Q: The target is a CipC-like antibiotic response protein from Agaricomycetidae: MGWFSHDSDEAKAHSEVTGETPHKAKLSHELIAAGASYEAAKAYEKHREANGHFENHAKAKEFLAGATGLFVDRLVETKGLNMIDKEKAKHHAQEQAEKSLSKQGYY

The starting design is a 92-residue minibinder: SNAAKAKEAKEKAALKELITKLIGIVDKVGEDLKKKGLASKKRVNAIKKFKDGAKALIAETDNIKIDEAEDKFDDIIKESGILNVFRFVRNN

Backbone model:
């Protein structure tokens, strides 16, 4: 654990990827991505329990992409919250869900 | 202007709806951790801090500017440590 990797890991990594924008990445985007990723991983586990393992990793990734998109859409359903970039949140959510399954060996 | 006030009111309503849905997901995370025997005191406290702050912000949102409400929500996420709970769940 680094000297500043605890509560700000996602914010720091996001800042380094986006290259020093003078204003912050919103932590709400990170929480939306984390929430959608959690729901997608749960949907994946339920699907696996009911239907067994996917034929290959590509099929598993397709399922995750659909599930993350669905859950981001459910979280950010209204157009009134213009500060949220839904496509950025979907990308983050998909990355987190795939990382979770990779660490668990589900591929 | 009236149009600007209507836009801000819609933004506040959308923020409250988003926060409410996120509270629901955090509740599910808490229940899952409890069922798995992984609801440590630190993780339970982070969930409680997030929920308490988020509910208070929902109650306050109509009385402050939308930009302020958004900043306060970021502070609640940061100070509660809720993202660390999700990181733990993702890795376990």
């Amino acid at each position: 654990m680094g000297w500043f990797s605890h509560d700000s890991d996602e914010a720091k990594a996001h800042s380094e990827v986006t290259g020093e924008t003078p204003h912050k990445a919103k932590l709400s985007h990170e929480l939306i991505a984390a929430g959608a990723s959690y729901e997608a991983a749960k949907a994946y586990e339920k699907h696996r329990e009911a239907n067994g393992h996917f034929e290959n990793h590509a099929k598993a990734k397709e399922f995750l992409a659909g599930a993350t998109g669905l859950f981001v859409d459910r979280l950010v359903e209204t157009k009134g919250l213009n500060m949220i970039d839904k496509e950025k949140a979907k990308h983050h959510a998909q990355e987190q869900a795939e990382k979770s399954l990779s660490k668990q060996g589900y591929y | 202007s009236n149009a600007a006030k209507a836009k801000e009111a819609k933004e506040k309503a959308a923020l409250k709806e988003l926060i409410t849905k996120l509270i629901g997901i955090v509740d599910k995370v808490g229940e899952d951790l409890k069922k798995k025997g992984l609801a440590s005191k630190k993780r339970v406290n982070a969930i409680k801090k997030f929920k308490d702050g988020a509910k208070a912000l929902i109650a306050e949102t109509d009385n402050i500017k939308i930009d302020e409400a958004e900043d306060k929500f970021d502070d609640i996420i940061k100070e509660s440590g809720i993202l660390n709970v999700f990181r733990f769940v993702r890795n376990n």

How does it sit?

A: All structures and binding changes here are computed predictions, not laboratory measurements. Binder helix 1 runs along target L81, L75, E39 and Y38. Helix 2 touches target L31, helix 3 meets target L27, S28 and M83, and helix 4 stretches from target L31 to S100.

Q: Suppose I say the binder mutation D67K impairs recognition of the target. True?

A: Not true; predicted recognition stays steady. Neither aspartate nor lysine at this helix 3 position makes lasting contact with the target, which may be why reversing the charge matters little. The starting design remains the current lead.

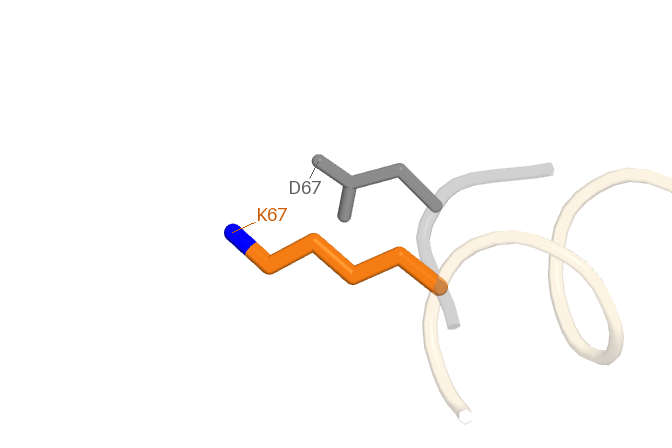
D67K, with the old side chain gray and the new one orange; target residues, blue in the close-ups, are too distant to appear here. These views use one predicted model apiece and draw its polar contacts as dashes; the description keeps to bonds found in a majority of the models.

Q: What would you expect from R87K?

A: Expect roughly unchanged binding. The swap keeps a positive charge on helix 4, and neither side chain holds a consistent target contact. It is not kept.

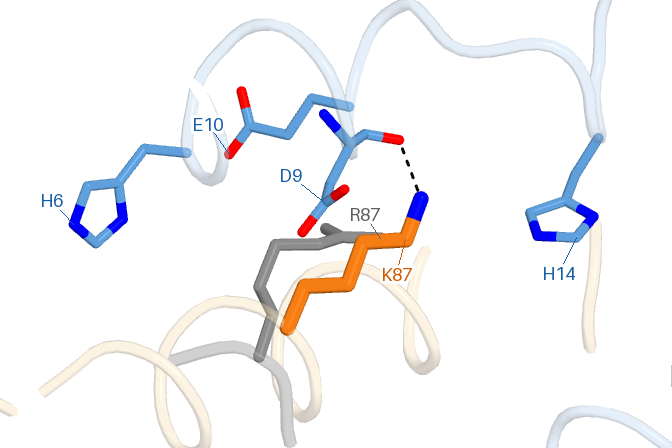
R87K, with target H6, D9, E10 and H14.

Q: Would E17N+K28I+L83F bind less well than the current lead?

A: Yes, far less well in the prediction, which finds no reliable placement for the binder. In the lead, binder E17 sits near the like-charged target E77, K28 forms a salt bridge with target E39, and L83 rests against target E30 and L31. Isoleucine cannot make that bridge, and phenylalanine may be too bulky, but the blame cannot be divided.

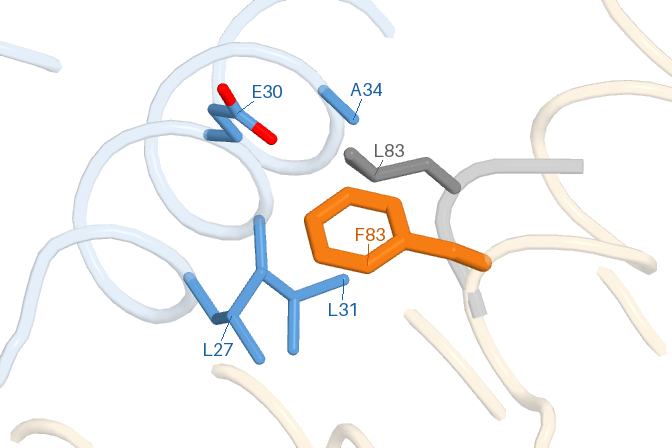
L83F, with target L27, E30, L31 and A34.

Q: Which better describes R90M: a stronger binder than the current lead, or a weaker one?

A: A stronger one, as modelled. The helix 4 arginine hydrogen-bonds to target Q96 and lies against Q96 and S100. Methionine gives up Q96 but reaches target S37 and Y38, keeps S100, and adds a backbone hydrogen bond with Q104. Binder I82 also gains contact with target L31. A flexible nonpolar chain seems to suit the surface beside the tyrosine ring. This becomes the current lead.

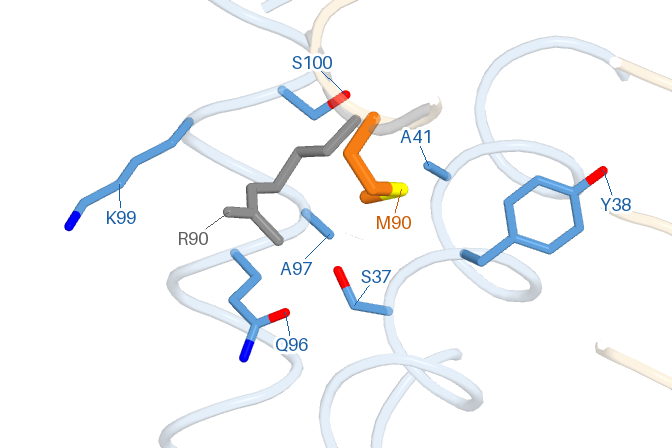
R90M, with target S37, Y38, Q96 and S100.

Q: E11N would impair recognition. True?

A: Not true; computed recognition holds steady. The helix 1 glutamate only grazes the target loop at G80 to N82. Asparagine settles against G80 and hydrogen-bonds to its backbone, yet that brings no clear gain, so the lead stands.

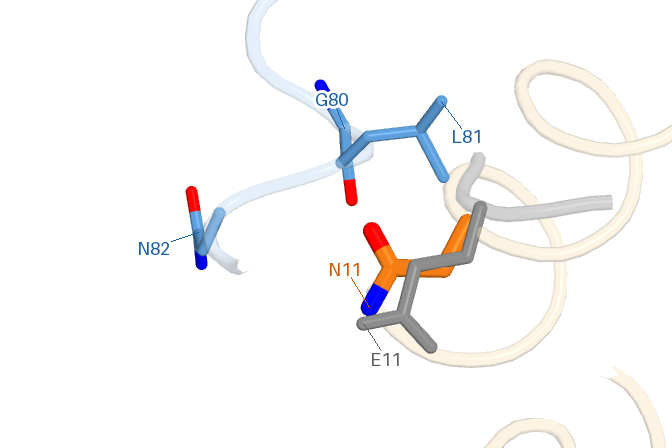
E11N, with target G80, L81 and N82.

Q: What should I expect if D71E is applied?

A: Expect about the same binding. The acidic side chain on helix 3 grows by one carbon and still finds no stable partner on the target. It is set aside.

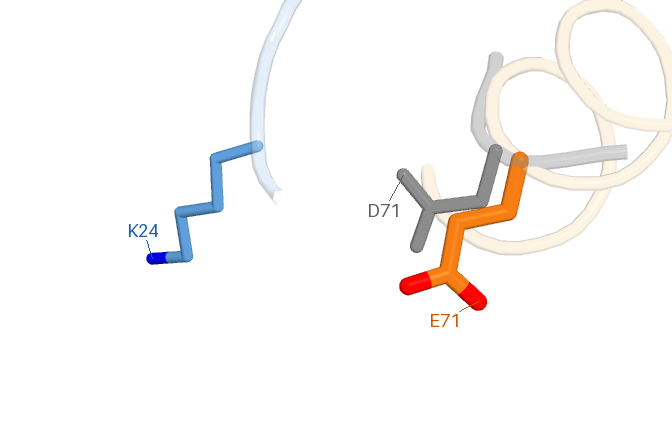
D71E, with target K24.

Q: Would K7R+L15I+L18Q bind less well than the current lead?

A: No, it is predicted to bind about as well. On helix 1, position 7 stays peripheral, while I15 leans more firmly on the target loop at G80 and L81. Binder L18 nestles among target I32, L75 and L81; glutamine loses I32 but hydrogen-bonds to the backbones of L75 and L81. Binder E70 and I82 lose their contacts. Gains and losses may cancel, and the lead is unchanged.

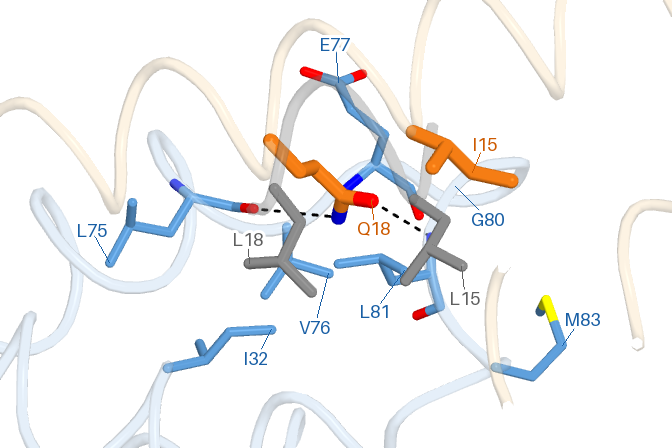
L18Q and L15I, with target I32, L75, G80 and L81.

Q: Is E70D+F86R+N91Y a stronger binder or a weaker one?

A: A much weaker one, by prediction. Binder D70 keeps target M83 and adds a salt bridge with target K26, and Y91 rests on target K103. But where F86 covers target L31, A34, G35 and Y38, arginine touches only A34. Placing a charge on that largely nonpolar patch is a plausible cost, though no mutation is isolated here.

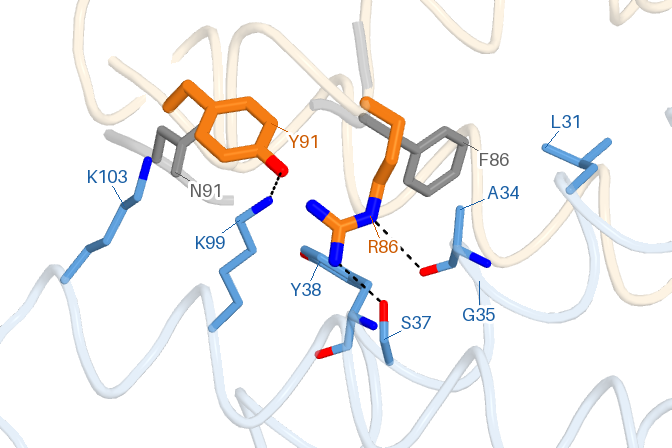
F86R and N91Y, with target L31, A34, Y38 and K103.

Q: I25W would impair recognition. True?

A: True, predicted recognition is impaired. The helix 1 isoleucine fits against target G35, E39 and L75. Tryptophan keeps the first two but loses L75, suggesting that its broad, rigid ring cannot settle where the compact branched chain does.

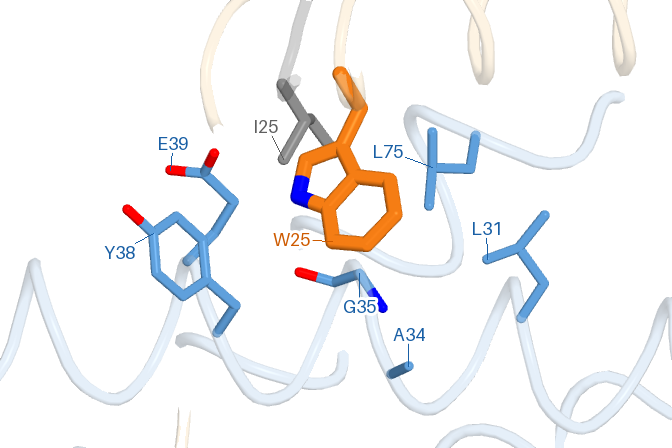
I25W, with target G35, E39 and L75.

Q: What would you expect from F86M?

A: Expect little change in binding. Of the ring's four target partners, methionine retains only A34, so the contacts alone do not explain the result. Arginine loses the same contacts, hinting that staying nonpolar may matter more, though that variant carries other mutations. The lead keeps F86.

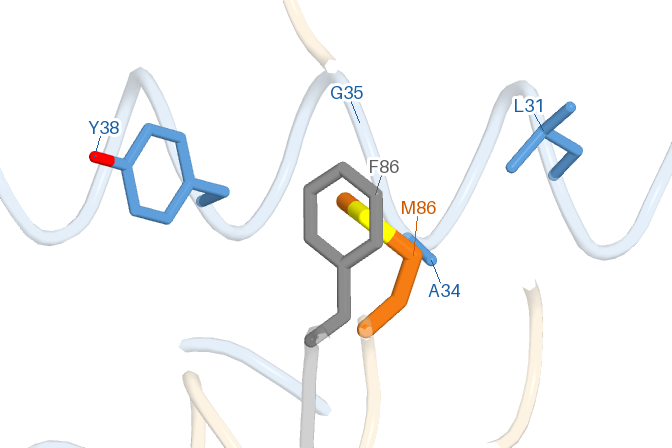
F86M, with target L31, A34, G35 and Y38.

Q: Would E17S+D67K+E70M bind less well than the current lead?

A: No, it is predicted to bind better. Serine removes a negative charge beside target E77, methionine offers target M83 a nonpolar neighbor in place of glutamate, and K67 remains out of contact. Binder D74 also gains a hydrogen bond to target S28. D67K alone makes little difference, so the other two are likelier contributors, but neither is isolated. All three join R90M in the current lead.

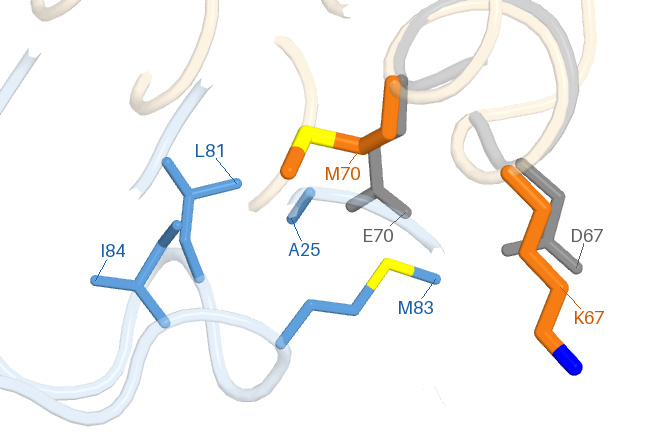
E70M and D67K, with target A25, L81, M83 and I84.

Q: Which describes I77L, stronger or weaker?

A: Weaker, in the model. The helix 3 isoleucine touches target L27, S28 and L31, while leucine misses S28. Binder D74 also loses its packing with target L27, and I82 with target L31. The two side chains are the same size, so the position of the branch probably matters.

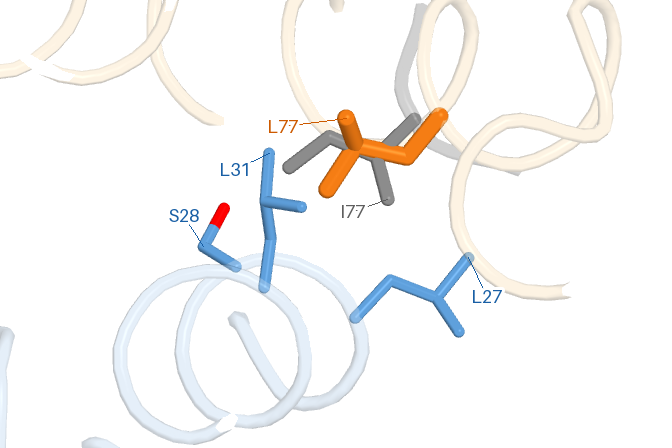
I77L, with target L27, S28 and L31.

Q: L15Y+F73Y+R87E would impair recognition. True?

A: Not true; recognition is predicted to stay level. Binder Y15 hydrogen-bonds to target S28 and lies against target L81 and M83, whereas Y73 loosens its contact with S28. E87 forfeits the salt bridge that R87 makes with target E30 in this lead, and binder I82 slips off target L31. The effects may offset one another, and nothing is carried forward.

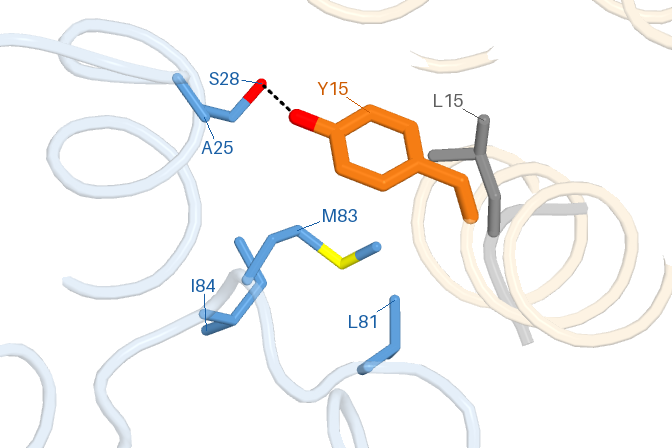
L15Y, with target S28, L81 and M83.

Q: What would you expect from K7F+L18A+I77V?

A: Expect far weaker binding, with no dependable pose. Binder K7 only brushes target N82, but L18 and I77 both fill hydrophobic contacts, around target L75 and L31 respectively. Shortening both plausibly leaves gaps, though their separate effects are unknown.

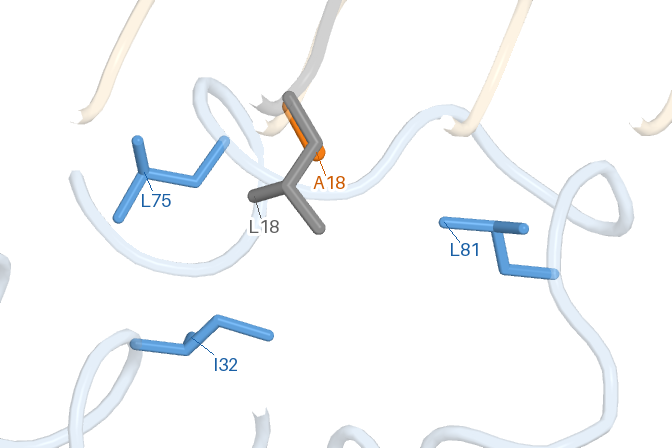
L18A, with the variant laid onto the earlier design's pose beside target I32, L75 and L81.

Q: Would E11Y+S17Y+L18E bind less well than the current lead?

A: Yes, less well as computed. Binder Y11 moves from target G80 to L81 and M83, and Y17 meets target E77 and the R74 backbone. However, E18 abandons target I32, L75 and L81 for V76, and binder K21 loses its hydrogen bond to target R74. Since neutral glutamine is tolerated at position 18 in another combination, the charge may be responsible, but the tyrosines could contribute.

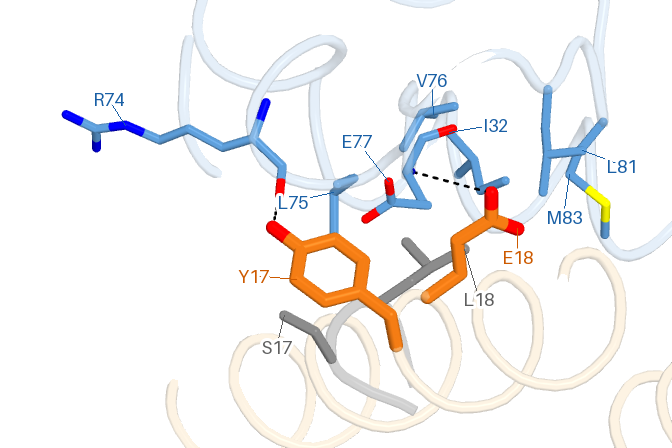
L18E and S17Y, with target I32, R74, L75, E77 and L81.

Q: Is N91E a stronger binder or a weaker one?

A: A far weaker one, according to the prediction. The helix 4 asparagine only skims target K103, and glutamate holds no contact. Yet the whole pose shifts, breaking the hydrogen bonds from binder K21 to target R74 and from binder K28 to target Y38. The local contacts do not explain so large an effect.

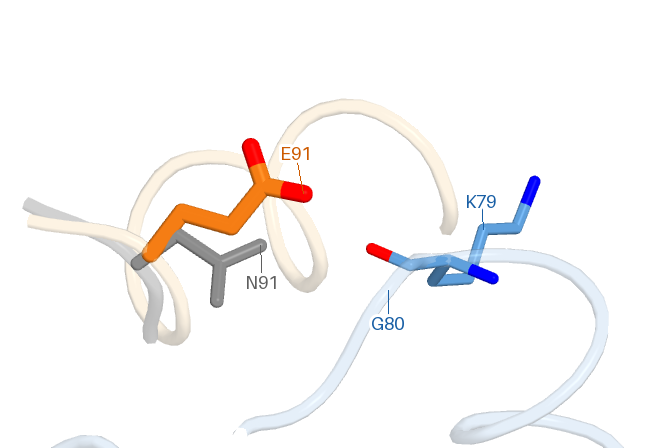
N91E, with the old binder laid onto the new pose beside target K79 and G80.

Q: Which design comes out best?

A: The one carrying E17S+D67K+E70M+R90M, predicted to bind far better than the start, with a confidently modelled interface: SNAAKAKEAKEKAALKSLITKLIGIVDKVGEDLKKKGLASKKRVNAIKKFKDGAKALIAETDNIKIKEAMDKFDDIIKESGILNVFRFVMNN

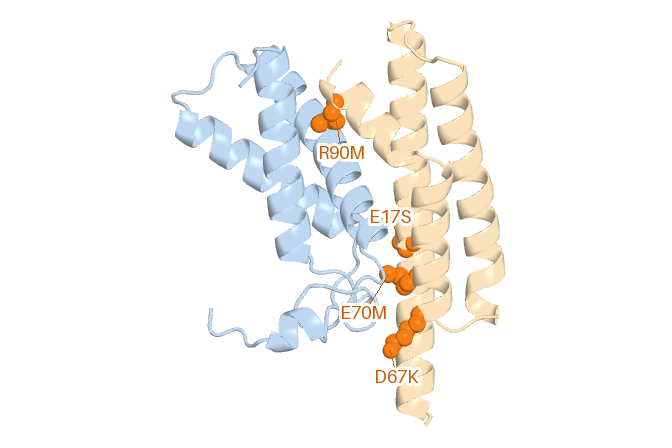
The final complex, with the target pale blue, the binder pale orange and the side chains that differ from the start as orange spheres.

Q: What does this target want from a binder?

A: The predictions favor well-fitted nonpolar side chains over target L27, L31, Y38, L75 and L81. On the binder, that means isoleucine at 25 and 77, methionine at 90, and phenylalanine or methionine at 86, supported by L18, L22 and L83. Glutamine at 18 is tolerated in combination.

Around this core, the best model pairs binder K28 with target E39, D32 with target Y38 and K42, K21 with the target R74 backbone, and D74 with target K26 to S28. Uncharged residues at binder 17 and 70, facing target E77 and M83, are favored as part of a set.

The predictions argue against tryptophan at binder 25, leucine at 77 and glutamate at 91. Less certainly, because the evidence comes from combined mutations, they discourage charge at 18 or 86 and shrinking 18 and 77 together.